Q: What surface of Ribonuclease P protein component 4 does this 63-residue minibinder cover?

Target: MTDEAAIARERIERLESLAREAVQAGNEARARSYVRRARRVAERHRLRLPRSFERSTCDACDTYLLHGHNARSRTQSGHVVITCDCGAQSRYPYD

Starting binder: MRVDLSNGFYAMVLPDGSFSIKSEKDPENGISMAEFIRGNSKREMKANIRRIRAAIRAQRAAQ

Predicted structure:
Amino acid sequence: MTDEAAIARERIERLESLAREAVQAGNEARARSYVRRARRVAERHRLRLPRSFERSTCDACDTYLLHGHNARSRTQSGHVVITCDCGAQSRYPYD
Amino acid sequence: MRVDLSNGFYAMVLPDGSFSIKSEKDPENGISMAEFIRGNSKREMKANIRRIRAAIRAQRAAQ
């Protein structure tokens, strides 16, 4: 891993932490800004977001998804369906 | 309605049958689904979902 790629991964990790904190504080606009910036950093350096971070973002409105703040879940066979406050849905297998 | 789950997680089931996952370590902050999945084995996740589904059924029957 190059120094540039390592620095980019550290920036992405910090941006995820900031996005989470912003959602916890009720600041959705800031959260979306951090997520968008993390995606741009990843694209610029030809990296992928960590899987956990990618699964915790909304593809429609770019927010960071936290249960109890801006996301709710329901069960389906073999999946949990997560609904963002914006209305977009994501599915996550649990088996 | 609160539903206790594995490894210090719990669910808050809403009247419409949806739910949110929380952690006892930090109950005022939310968690991501990735954190919940990482924090449990496949067996524990199946048991967790079974408990949540049972709670949803019980809530619906009481309404």

A: It covers a strand edge, a histidine-bearing loop, a nonpolar patch and parts of nearby helices. All structures and effects on binding here are computed, with nothing measured in an assay. Each round is compared with the parent, the best design so far.

Q: Binder F19 pairs its backbone with target S73 and rests against S73, R74 and T75, while binder S32 hydrogen-bonds to target S56. What does F19H+S32N do?

A: It ranks lower, and the parent stays. The binder cannot be placed reliably, so contacts offer no explanation, and neither replacement can be singled out.

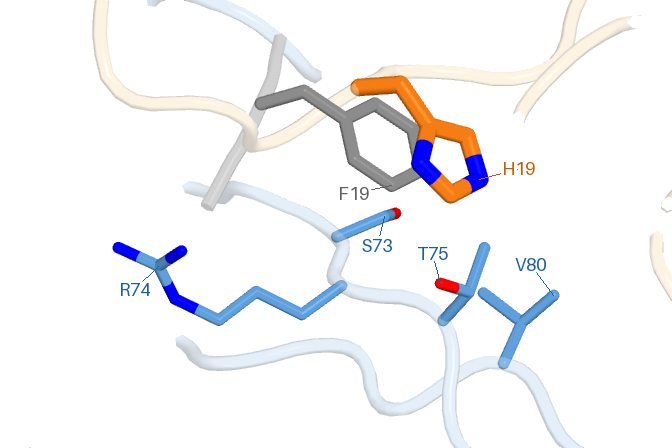
F19H, with the old side chain gray, the new one orange, and target S73, R74, T75 and V80 blue. These views use one predicted model apiece and draw its polar contacts as dashes; some don't hold up in repeat predictions, and the text doesn't count them.

Q: Binder I21, on the third strand, only grazes target H67. How does I21L fare?

A: It ranks far higher and becomes the parent. L21 settles against H67, perhaps because leucine's shape suits that ring. The binder loop also changes its hydrogen bonds: N29 gains target H69, G30 trades target R20 and H69 for the H67 backbone, and S32 switches from target S56 to Y64.

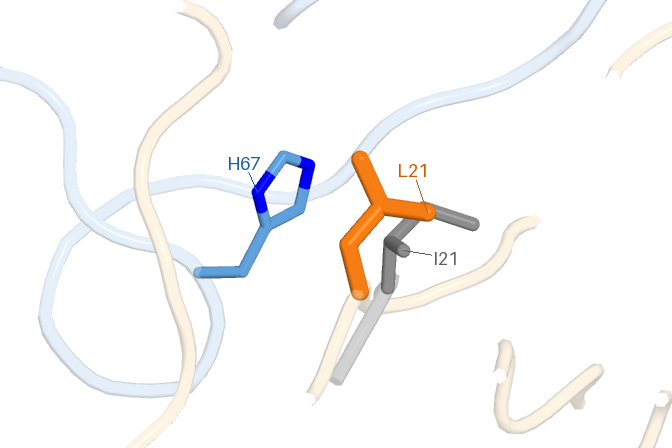
I21L beside target H67.

Q: In this parent, binder L14 has no lasting target contact, and F19 still lies along target S73 to T75. What about L14E+F19I?

A: The calculation strongly disfavors it. E14 finds no partner, while I19 keeps target S73 but loses R74 and T75. A flat ring probably covers this strand better, though the added charge may also cost something.

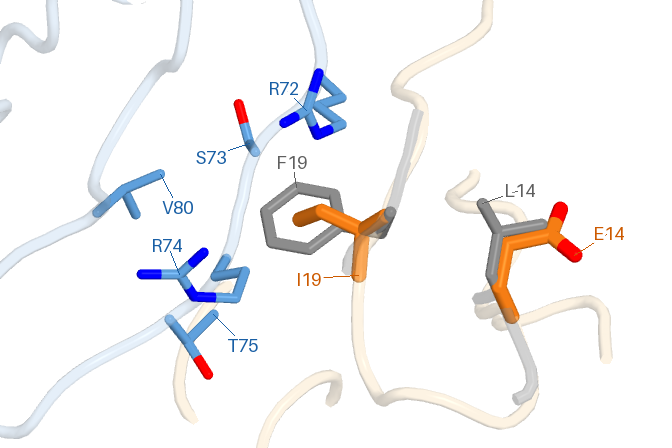
L14E+F19I with target R72, S73, R74, T75 and V80.

Q: Binder I37, in the first helix, touches target S52 and Y92. What follows from I37T?

A: The design ranks far lower. T37 keeps only Y92, and binder M45 and I49 lose target Y92 and V80, respectively. A polar hydroxyl likely suits this largely nonpolar patch poorly.

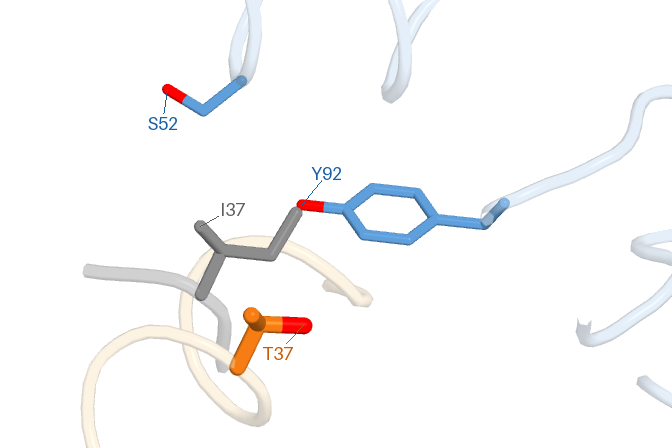
I37T near target S52 and Y92.

Q: And A34N? Binder A34 sits against target S52, with its backbone hydrogen-bonded to S56.

A: That is computed to be highly unfavorable. N34 keeps S52 and bonds to target R55, but the S56 bond disappears, as do the loop bonds that came with L21. The larger side chain may push the helix out of a close fit.

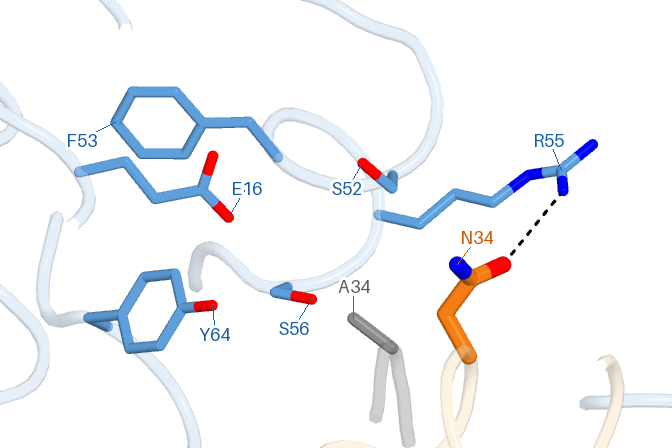
A34N among target S52, R55, S56 and Y64.

Q: Binder M33 nestles among target H67, I82 and Y92. How does M33K compare?

A: It ranks far below the parent, and no dependable bound arrangement emerges. Lysine is similarly long and flexible, but burying its charge among those side chains would plausibly be costly.

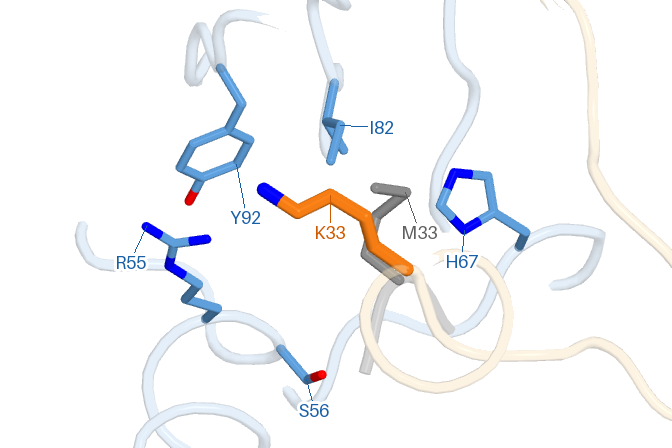
M33K with target H67, I82 and Y92.

Q: Binder S18 skims target R72 and S73, while binder N29 touches target Q24 and hydrogen-bonds to H69. What does S18T+N29S give?

A: A design strongly disfavored by the calculation. T18 stays marginal, and S29 bonds to Q24 and H69 through its backbone. Binder G30 and S32 lose their bonds to target H67 and Y64, suggesting a shifted loop, though either replacement could be responsible.

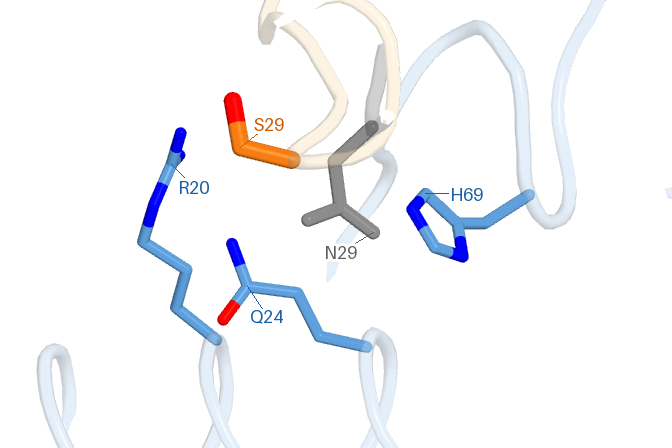
N29S near target R20, Q24 and H69.

Q: In the second helix, binder R53 lies against target T75 and hydrogen-bonds to it and to the Q76 backbone. What happens with R53Y?

A: It ranks lower. Y53 still touches T75 but makes neither bond, and binder F19 loses T75. A rigid ring probably cannot reproduce the reach of arginine's hydrogen-bond donors.

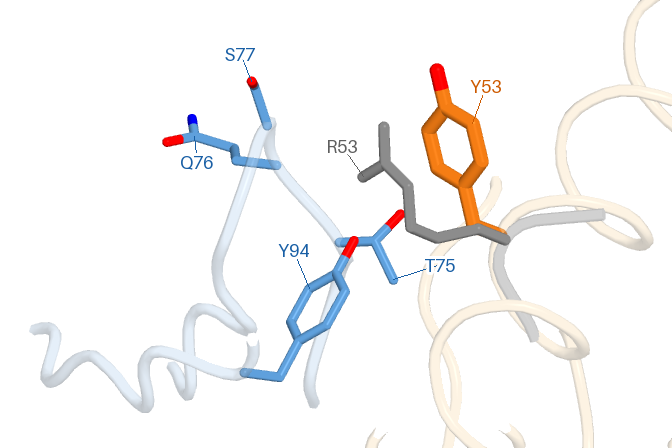
R53Y with target T75, Q76, S77 and Y94.

Q: Returning to binder I37, against target S52 and Y92, what about I37M?

A: The calculation disfavors it heavily. M37 merely brushes target R55, and binder positions 33, 37 and 45 all lose target Y92. Being nonpolar is apparently not enough, and a compact shape seems to matter too.

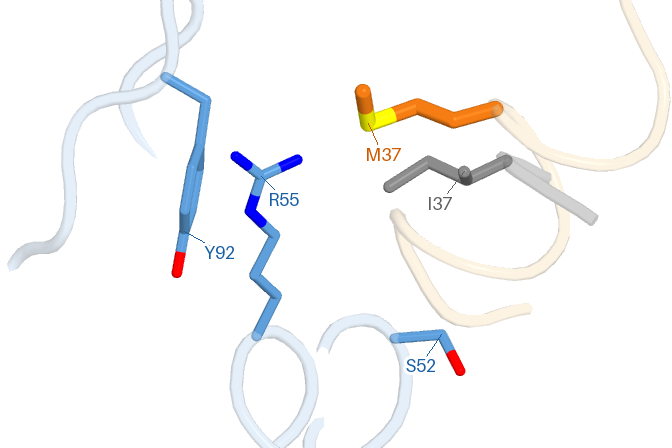
I37M near target S52, R55 and Y92.

Q: Binder F19 lines target S73 to T75, and the backbone of binder I31 bonds to target H67. How does F19A+I31P do?

A: It ranks far lower, with no trustworthy placement. Alanine removes the ring, and proline lacks the amide hydrogen used in backbone pairing. Either loss could account for the result.

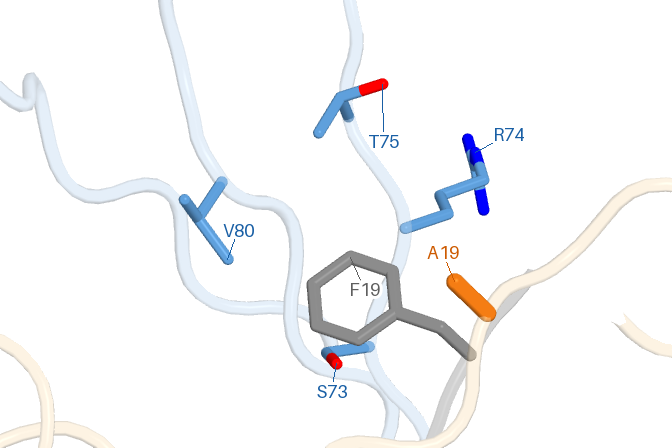
F19A beside target S73, R74, T75 and V80.

Q: Binder S20, on the third strand, leans on target H67. What is the effect of S20N?

A: It is favored by the calculation and joins L21 in the parent. N20 keeps H67 and hydrogen-bonds to the backbone of target G68. The longer amide's reach seems to outweigh the loss of binder G30's backbone bond to H67.

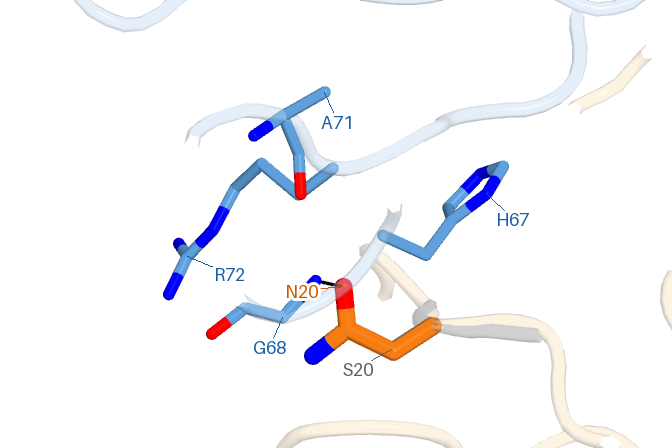
S20N with target H67, G68, A71 and R72.

Q: Binder S32 touches target Y64 and hydrogen-bonds to it. Where does S32T land?

A: It ranks lower than the new parent. T32 contacts target S56 and Y64 without that bond, and binder N20 and N29 lose their bonds to target G68 and H69. The extra methyl may nudge the loop out of place in this setting.

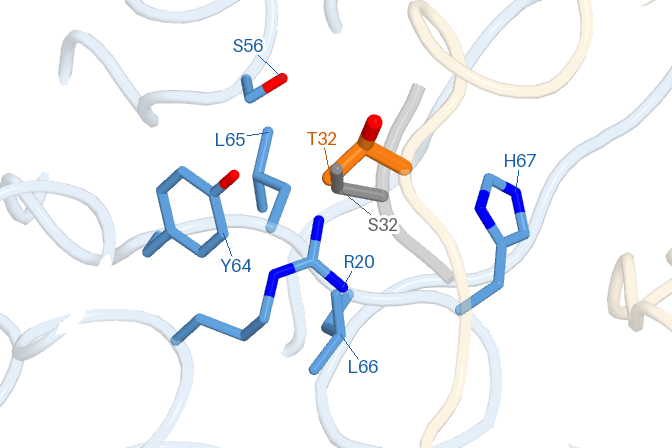
S32T among target S56, Y64, L66 and H67.

Q: Binder L21 rests on target H67. What does L21Q do?

A: It is computed to be very unfavorable. Q21 hardly reaches H67, binder F19 loses target T75, and binder N20 loses its bond to target G68. Nonpolar contact with the histidine probably helps seat the whole strand.

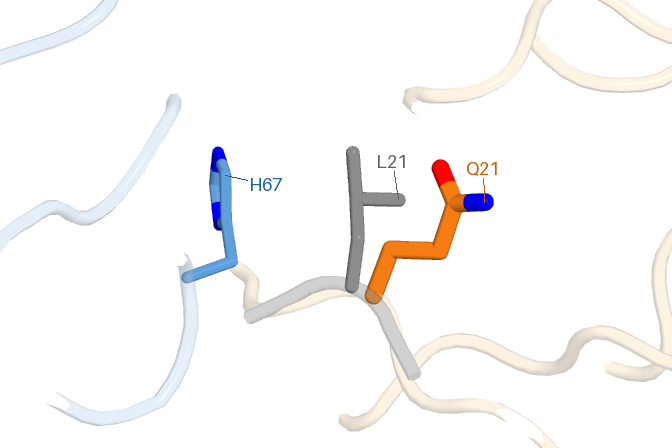
L21Q beside target H67.

Q: Binder E35, in the first helix, forms a salt bridge with target R20. How about E35A?

A: The calculation disfavors it. A35 has no persistent target contact and the other contacts hold, so the missing charge pair is the likely cause.

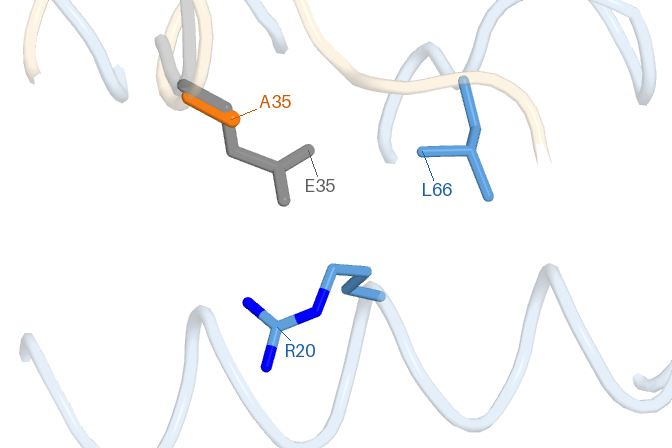
E35A near target R20 and L66.

Q: Binder K22 has no regular partner on the target, and S32 still bonds to target Y64. What comes of K22Y+S32T?

A: The pair ranks higher, and both replacements enter the parent. Y22 lightly touches target G68, and T32 meets target S56 and Y64. Binder N20 gains contact with target G68 and R72, and binder M45 with target Y94. Since S32T alone ranks lower against the same parent, Y22 appears to make the difference, perhaps indirectly, as its own slight contact explains little. Its effect without T32 is unknown.

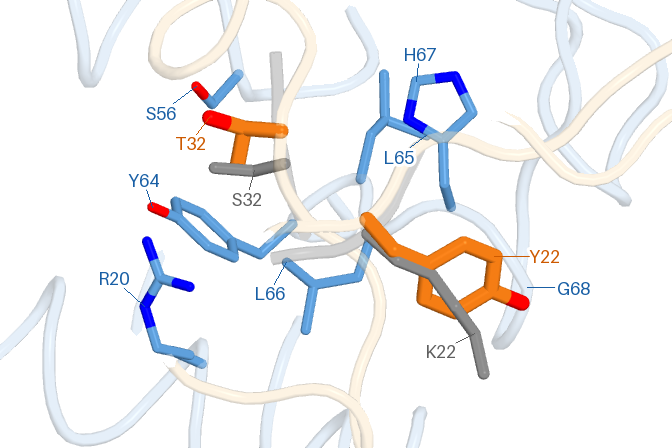
K22Y+S32T with target S56, Y64, H67 and G68.

Q: Binder L21 now contacts target H67, and binder I37 contacts target Y92. What about L21V+I37V?

A: The ranking is essentially unchanged, so the parent stays. Each valine keeps its partner. Binder M33 and A34 gain target H67 and Y92, respectively, while binder K46 and I49 lose target D95 and V80. The smaller nonpolar residues seem tolerated together, though opposing effects could be cancelling.

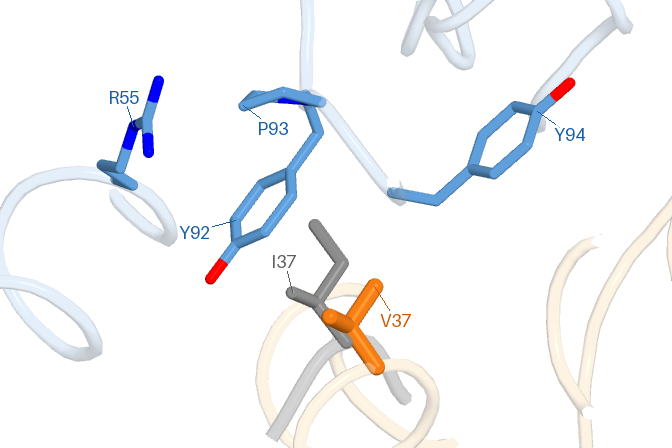
I37V near target R55, Y92, P93 and Y94.

Q: Binder S18 has only glancing contact with target R72 and S73, as binder Y22 does with target G68. How does S18D+Y22G fare?

A: It ranks far lower. D18 presses against R72 and S73, but G22 leaves the target, binder N20 loses target H67 and R72, and binder N29 loses its bond to target H69. Glycine may loosen the strand, although aspartate is also a poor strand former.

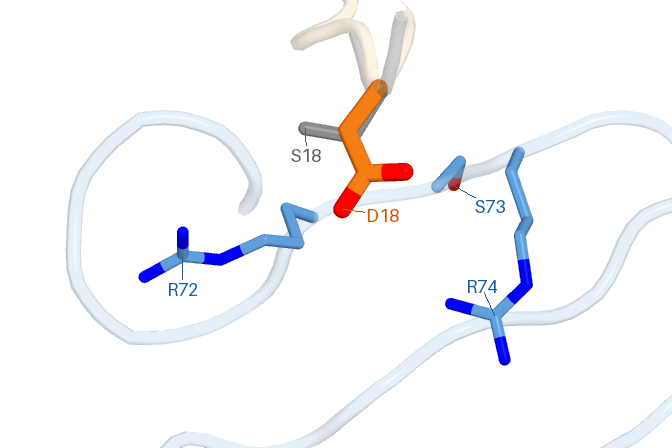
S18D beside target R72, S73 and R74.

Q: Which design is best overall?

A: The one carrying S20N+I21L+K22Y+S32T. It ranks far higher than the start, and its interface is predicted with confidence.

Its sequence: MRVDLSNGFYAMVLPDGSFNLYSEKDPENGITMAEFIRGNSKREMKANIRRIRAAIRAQRAAQ

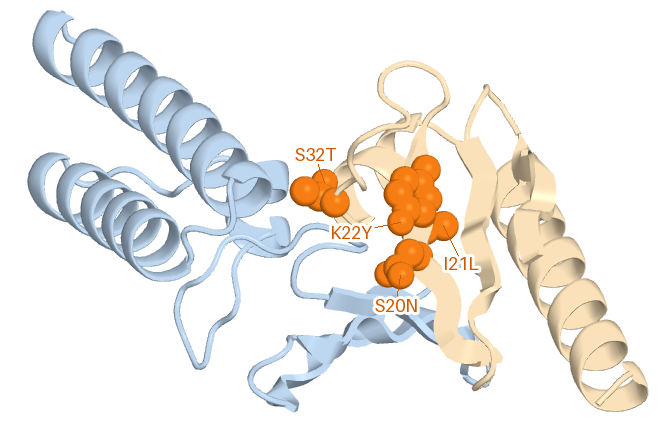
The whole final complex, with the target pale blue, the binder pale orange, and side chains that differ from the start as orange spheres.

Q: What does this target want from a binder?

A: Along the binder's third strand, the predictions favor backbone pairing with target S73, an amide at 20 that reaches target G68, and leucine at 21 against target H67. Isoleucine and glutamine at 21 rank far lower, while valine is tolerated alongside V37. Aromatic rings at binder 19 and 22 also look preferable, though that evidence comes from paired replacements.

In the binder's loop, the modelled interface holds target H67 through the I31 backbone and target H69 through N29, and T32 is favored only in the company of Y22. In the helices, the predictions favor methionine at 33 and a compact nonpolar residue at 37 against target Y92, a small residue at 34, glutamate at 35 opposite target R20, and arginine at 53 by target T75 and Q76.

They argue against charge at binder 33, polar groups at 21 or 37, extra bulk at 34 and extra length at 37, and less certainly against proline at 31 or glycine at 22.